Minibinder variants against a Haloferax peptide N-acetyltransferase

The starting design is a 70-residue minibinder that lays two helices and the following loop against a peptide N-acetyltransferase from Haloferax. Every structure and binding outcome here is computed; none has been measured.

Target sequence: MTGDGRDGGDADVTDARVRPARTADVPAVESLQRLVSHPSPDLLDAWPAVGTLLVAVDAADRPVGYLLGVGAHVVELAVSPDYRREGRATALVEAFRDARRSDADAADTADAPLTLLVHPENGGARACYEALGFRRDARVPDAFDGDDGLRLVLD

Starting design: MTAEERKKAIKFYIKALQKIFDENSGLSTSIKKEAKKILAILLDGANLSDADMEKIKESYERIKEAAANQ

Residues belong to the binder unless marked as the target's. On helix 1, Lys7 and Lys11 pair with target Asp142, while Gln18 and Phe21 meet the helical target surface from Asp42 to Val50. Helix 2 covers target Leu43, Val50 and Val70, and its Leu43 makes a backbone hydrogen bond to target His73, on a strand. Loop residue Asp44 reaches target Thr115 and Arg151. Each mutant is built on and compared with the incumbent, the best design so far.

Mutant 1. Q18M, L43I, D44E and G45R alter the residues facing target Asp42, His73, Thr115 and Leu117, respectively. Predicted binding is unchanged, and the start remains the incumbent. Met18 keeps the glutamine's partners. Ile43 and Glu44 lose the backbone hydrogen bonds to target His73 and Arg151, while Arg45 bonds to the backbone of target Ala143, so gains and losses may cancel.

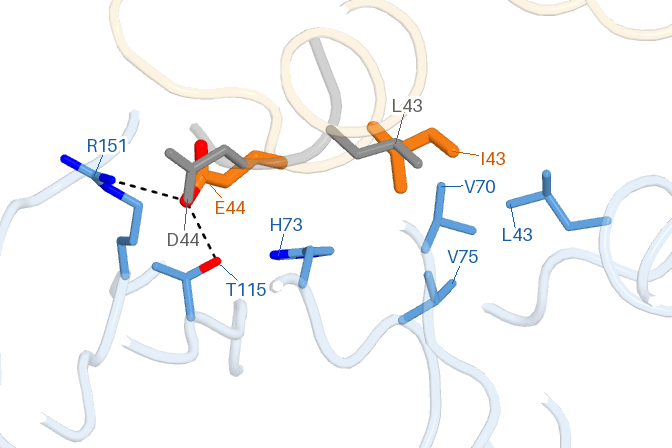
L43I and D44E near target His73, Thr115 and Arg151, with old side chains gray, new ones orange and target residues blue. Throughout, dashed lines are the polar contacts of just the one model drawn; the description keeps to bonds found in a majority of the models.

Mutant 2. F21H and K36A replace two residues resting on target Val50, and A40K replaces one against target Val70. The calculation disfavors the set, which is dropped. The binder cannot be placed reliably; possibly histidine and lysine suit these nonpolar contacts poorly.

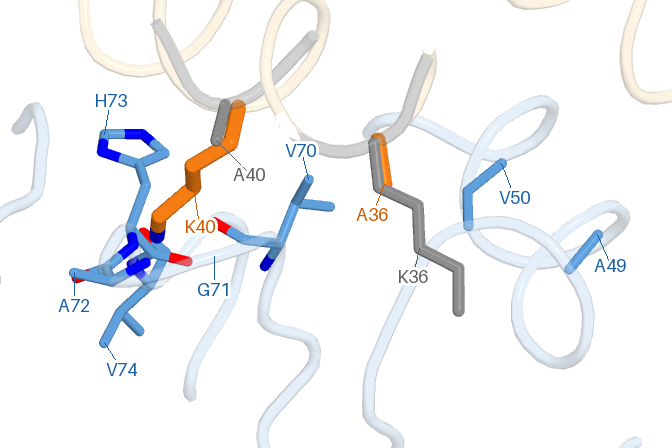
K36A and A40K, overlaid on the incumbent's pose, near target Val50 and Val70.

Mutant 3. D22K reverses the charge of a helix 1 residue with no consistent target partner. Predicted binding is improved, making this the incumbent. Lys22 only grazes target Asp42 and Asp45, which suggests that attraction has replaced repulsion near this acidic pair.

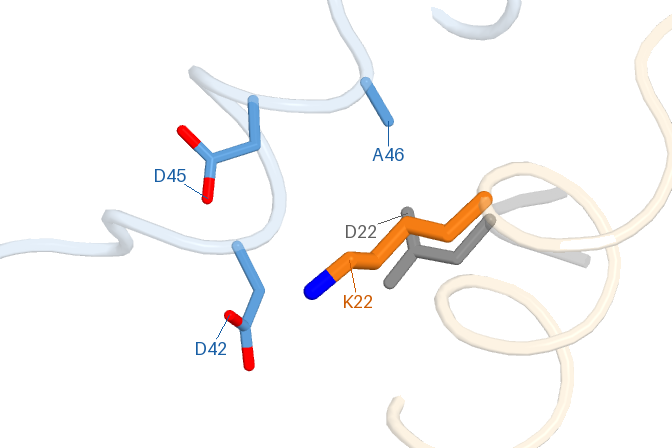
D22K beside target Asp42 and Asp45.

Mutant 4. A46G removes the methyl group from a loop residue at the edge of target Arg151. The mutant scores level with the incumbent and is not kept. Gly46 stays peripheral, and Asp44 loses its packing against target Thr115 at no evident cost.

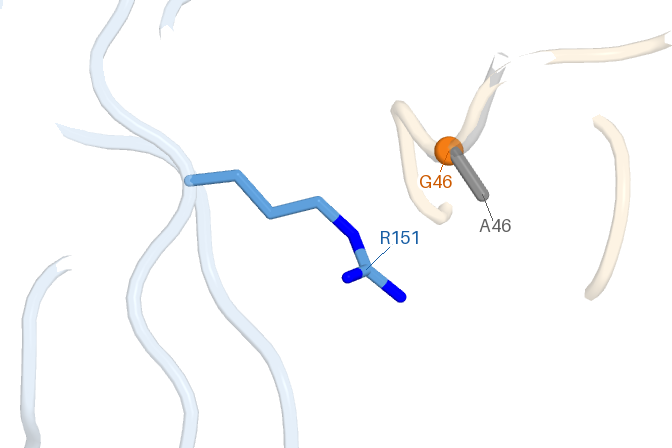
A46G beside target Arg151.

Mutant 5. G45Y adds a ring where the loop skims target Leu117, Val140 and Arg151. The calculation shows no preference, so Gly45 stays. Tyr45 lies against target Val140 and Ala143, and Lys22 pairs with target Asp45, but lost contacts with target His73 and Thr115 may offset these gains.

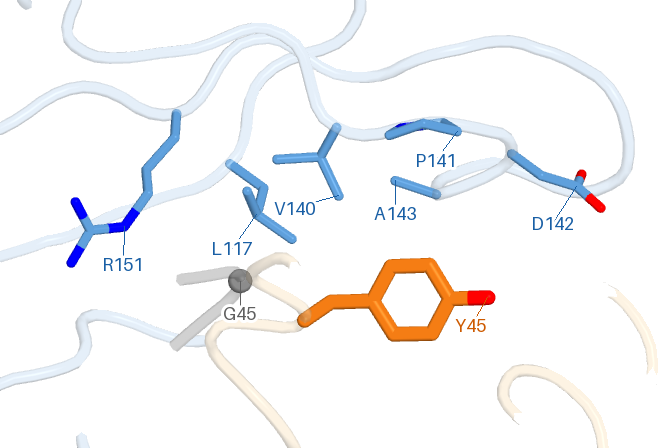
G45Y near target Val140, Ala143 and Arg151.

Mutant 6. K33R, A40L and L43P change helix 2 where it meets target Asp105, Val70 and His73, respectively. The mutant scores far below the incumbent and is discarded. No dependable complex emerges. Proline is a plausible cause, since it distorts helices and could disrupt the backbone bond to target His73, but its effect is not isolated.

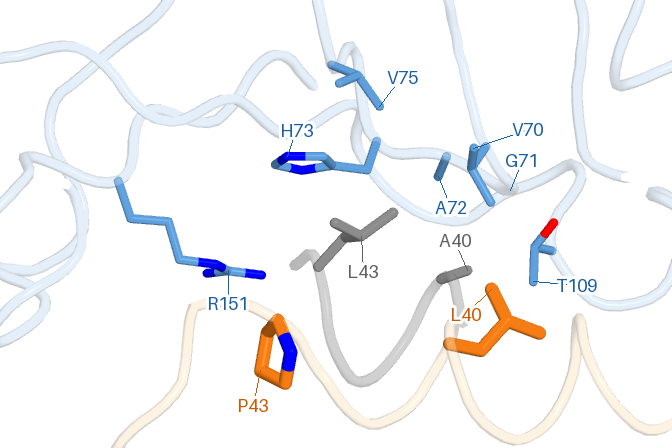
L43P and A40L, overlaid on the incumbent's pose, near target Val70 and His73.

Mutant 7. K22Y and K33N remove lysines near target Asp45 and Asp105, and D44W removes the aspartate bonded to target Thr115 and Arg151. Predicted binding is sharply reduced, and the incumbent stands. The binding mode becomes uncertain; lost charge attraction and tryptophan's bulk could both contribute.

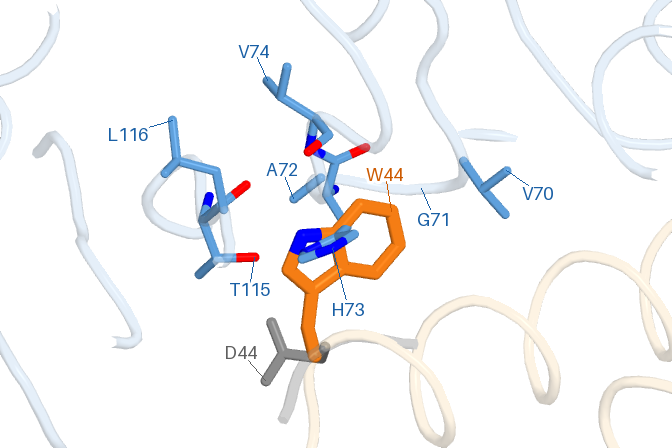
D44W, overlaid on the incumbent's pose, near target His73 and Thr115.

Mutant 8. Q18I replaces the helix 1 glutamine lying against target Asp42 and Leu43. This edit is predicted to strengthen binding greatly and is carried forward. Ile18 keeps both neighbors, and Lys22 gains a salt bridge to target Asp45. A branched hydrocarbon probably suits the target leucine better than a polar amide does. Methionine, also nonpolar, brings no net gain in mutant 1, where other edits obscure its effect.

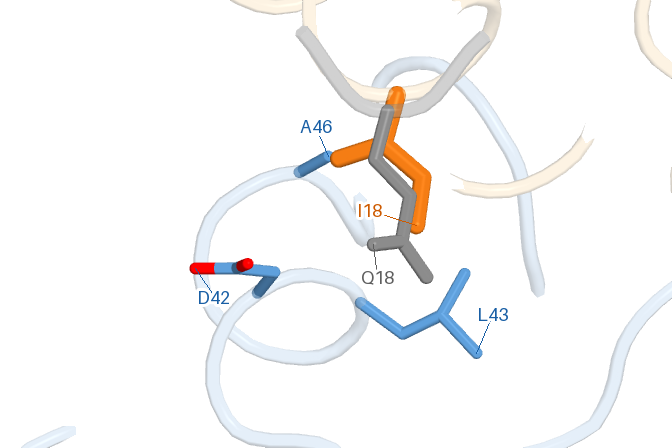
Q18I beside target Asp42 and Leu43.

Mutant 9. A46G trims the loop alanine bordering target Arg151, now with Ile18 present. Predicted binding holds steady, and Ala46 stays. Asp44 trades target Thr115 for target His73, while Gly46 remains marginal, so the methyl group seems to matter little.

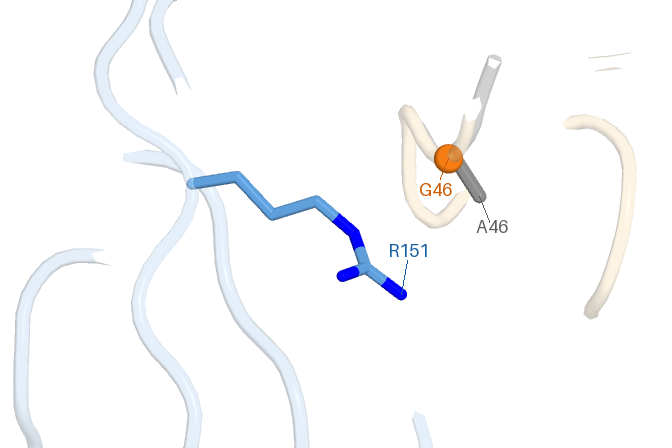
A46G near target Arg151.

Mutant 10. K7E and K22R change lysines paired with target Asp142 and with target Asp42 and Asp45, respectively. F21L replaces the ring on target Ala49 and Val50, and A40E the methyl group on target Val70. The mutant outperforms the incumbent in silico and succeeds it. Glu40 extends to target Gly71 and hydrogen-bonds to the backbone of target Ala72, Leu21 retains target Val50, and Arg22 pairs with target Asp45. Together these may outweigh the repulsion between Glu7 and target Asp142, though no single edit can be credited.

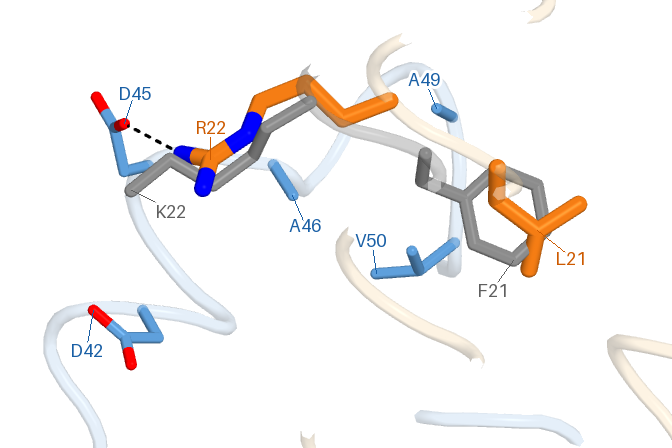
K22R and F21L near target Asp45, Ala46 and Val50.

Mutant 11. E7K and R22K restore lysines opposite target Asp142 and Asp45, and A46S adds a hydroxyl near target Arg151. The calculation favors the combination, and all three edits are retained. Lys7 regains its salt bridge, Lys22 keeps the arginine's contacts, and Ser46 has no lasting partner. Relief of repulsion at position 7 is the likeliest explanation, although that edit is not tested alone.

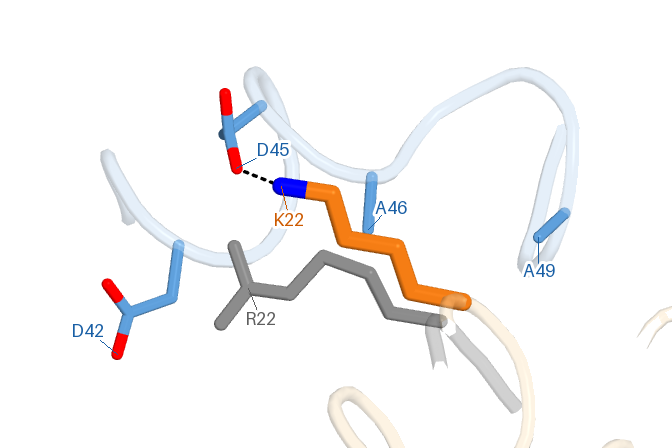
R22K beside target Asp45 and Ala46.

Mutant 12. K15H changes a lysine just brushing target Asp42, and E40M the glutamate bonded to target Ala72. I18G and L43V shrink two residues touching target Leu43. Predicted binding is reduced, so none is kept. His15 hydrogen-bonds to target Asp42, but Met40 loses the glutamate's bond, and Gly18 and Val43 give up their predecessors' packing. Thinner nonpolar contact probably contributes.

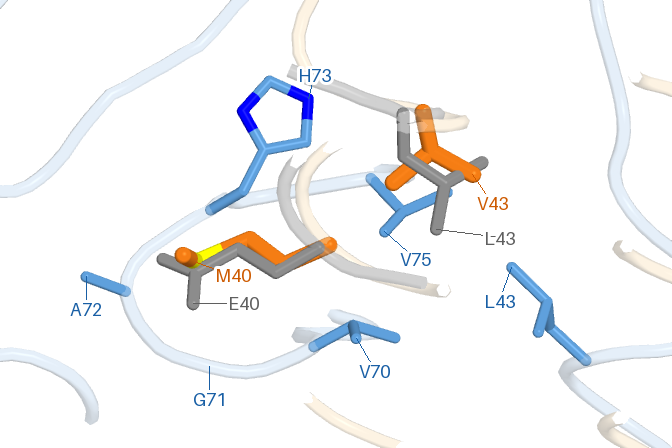
E40M and L43V near target Leu43, Val70 and Ala72.

Mutant 13. K7S, L21Y and E40Q alter the partners of target Asp142, Val50 and Ala72, respectively. Strongly disfavored by the calculation, the mutant is set aside. Ser7 hydrogen-bonds to target Asp142, which now pairs with Lys11. Tyr21 covers target Ala49 and Val50, and Gln40 preserves the bond to target Ala72. These contacts do not explain so large a drop.

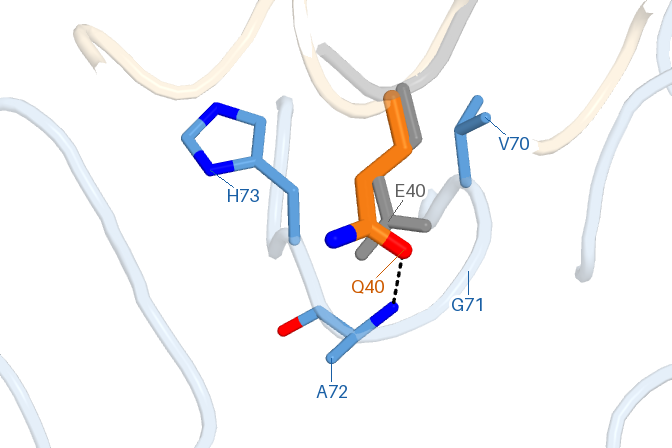
E40Q beside target Val70, Gly71 and Ala72.

Mutant 14. I18H and L43T put polar groups on two residues touching target Leu43, while E40L removes the carboxylate beside target Ala72. The edits are predicted to weaken binding greatly and are not adopted. The model finds no trustworthy placement, perhaps because polarity is mismatched at all three sites.

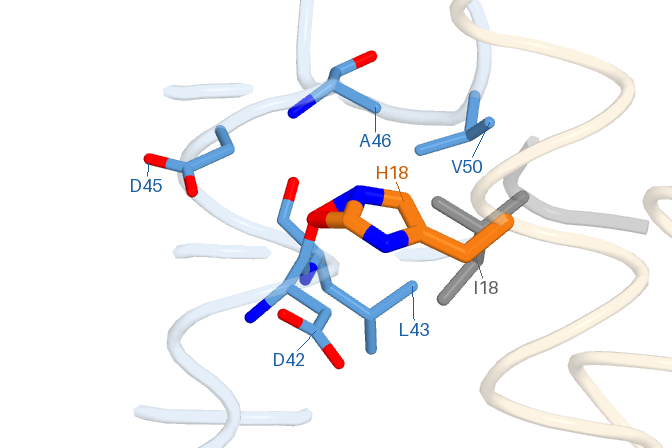
I18H near target Asp42 and Leu43.

Mutant 15. L21F enlarges the residue on target Val50, K22R and K33R replace lysines paired with target Asp45 and Asp108, and D44T changes the contact with target His73 and Arg151. The mutant underperforms by a wide margin in silico, leaving the incumbent in place. Phe21 and Arg22 keep those partners, but Arg33 loses its salt bridge, and Thr44 shifts to target Thr115 without the backbone bond to target Arg151. Binder Leu43 also parts from target Leu43. Any of these losses could matter.

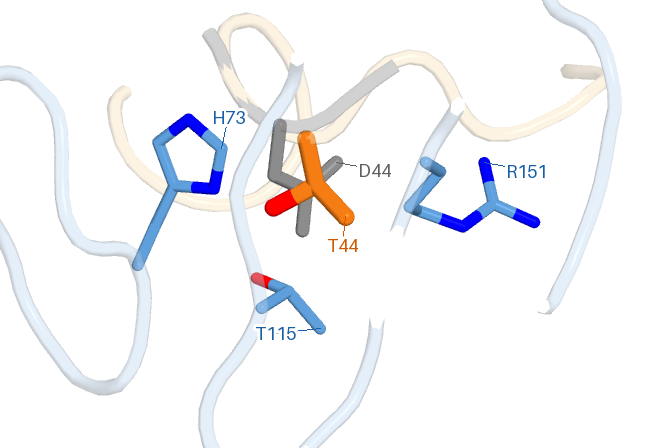
D44T among target His73, Thr115 and Arg151.

Mutant 16. K7H replaces the lysine paired with target Asp142, K36M one loosely adjoining target Val50, and D44Y the aspartate at target His73 and Arg151. It scores below the incumbent, which stays. Met36 settles against target Val50 and Tyr44 bonds to target Arg151, yet His7 forms no salt bridge, and Leu39 and Leu43 lose target Val50 and Leu43, respectively. The added contacts apparently fail to compensate.

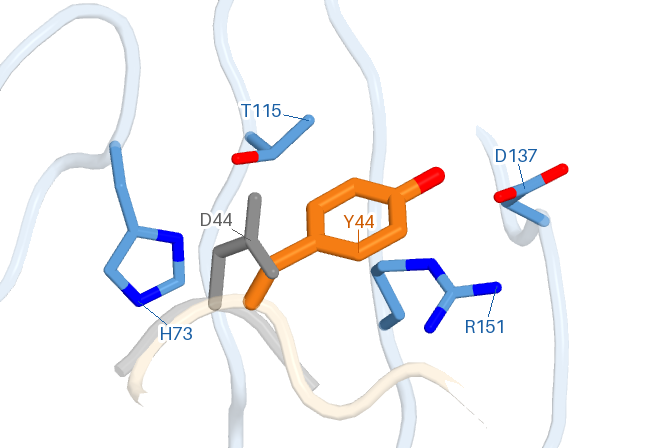
D44Y among target His73, Thr115 and Arg151.

The best design overall is mutant 11, which differs from the start by Q18I, F21L, D22K, A40E and A46S. Its predicted binding is greatly improved over the start, and its interface is modelled with confidence.

Final design: MTAEERKKAIKFYIKALIKILKENSGLSTSIKKEAKKILEILLDGSNLSDADMEKIKESYERIKEAAANQ

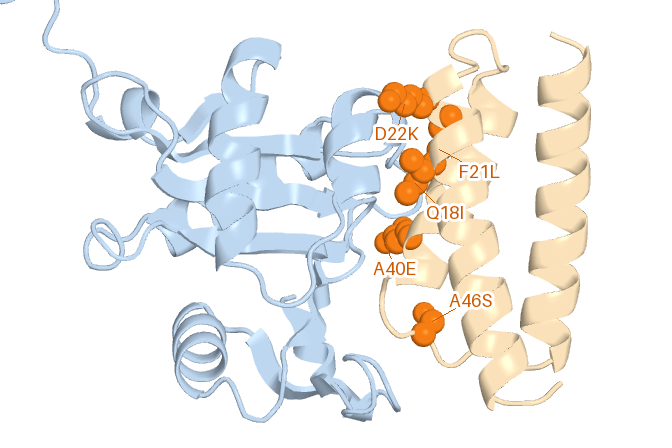
The final complex, with the target pale blue, the binder pale orange and side chains that differ from the start as orange spheres.

Against this target, the predictions favor an aliphatic center: Ile18 and Leu43 on target Leu43, Leu21 on target Val50, and Leu39 across target Val50 and Val70. Around it they favor lysines at 7, 22 and 33, facing target Asp142, Asp45 and Asp108, with arginine also tolerated at 22. Glu40 bonds to the backbone of target Ala72, while Leu43 and Asp44 make backbone hydrogen bonds to target His73 and Arg151. Ile18 and Lys22 have the clearest support, since each improves predicted binding as a lone edit.

The calculation disfavors combinations that shrink positions 18 and 43 or make them polar, put proline in helix 2, bring polar rings to 21, or replace Asp44 with an uncharged residue, though none of these is tested singly. Lone edits at loop positions 45 and 46 offer no predicted gain.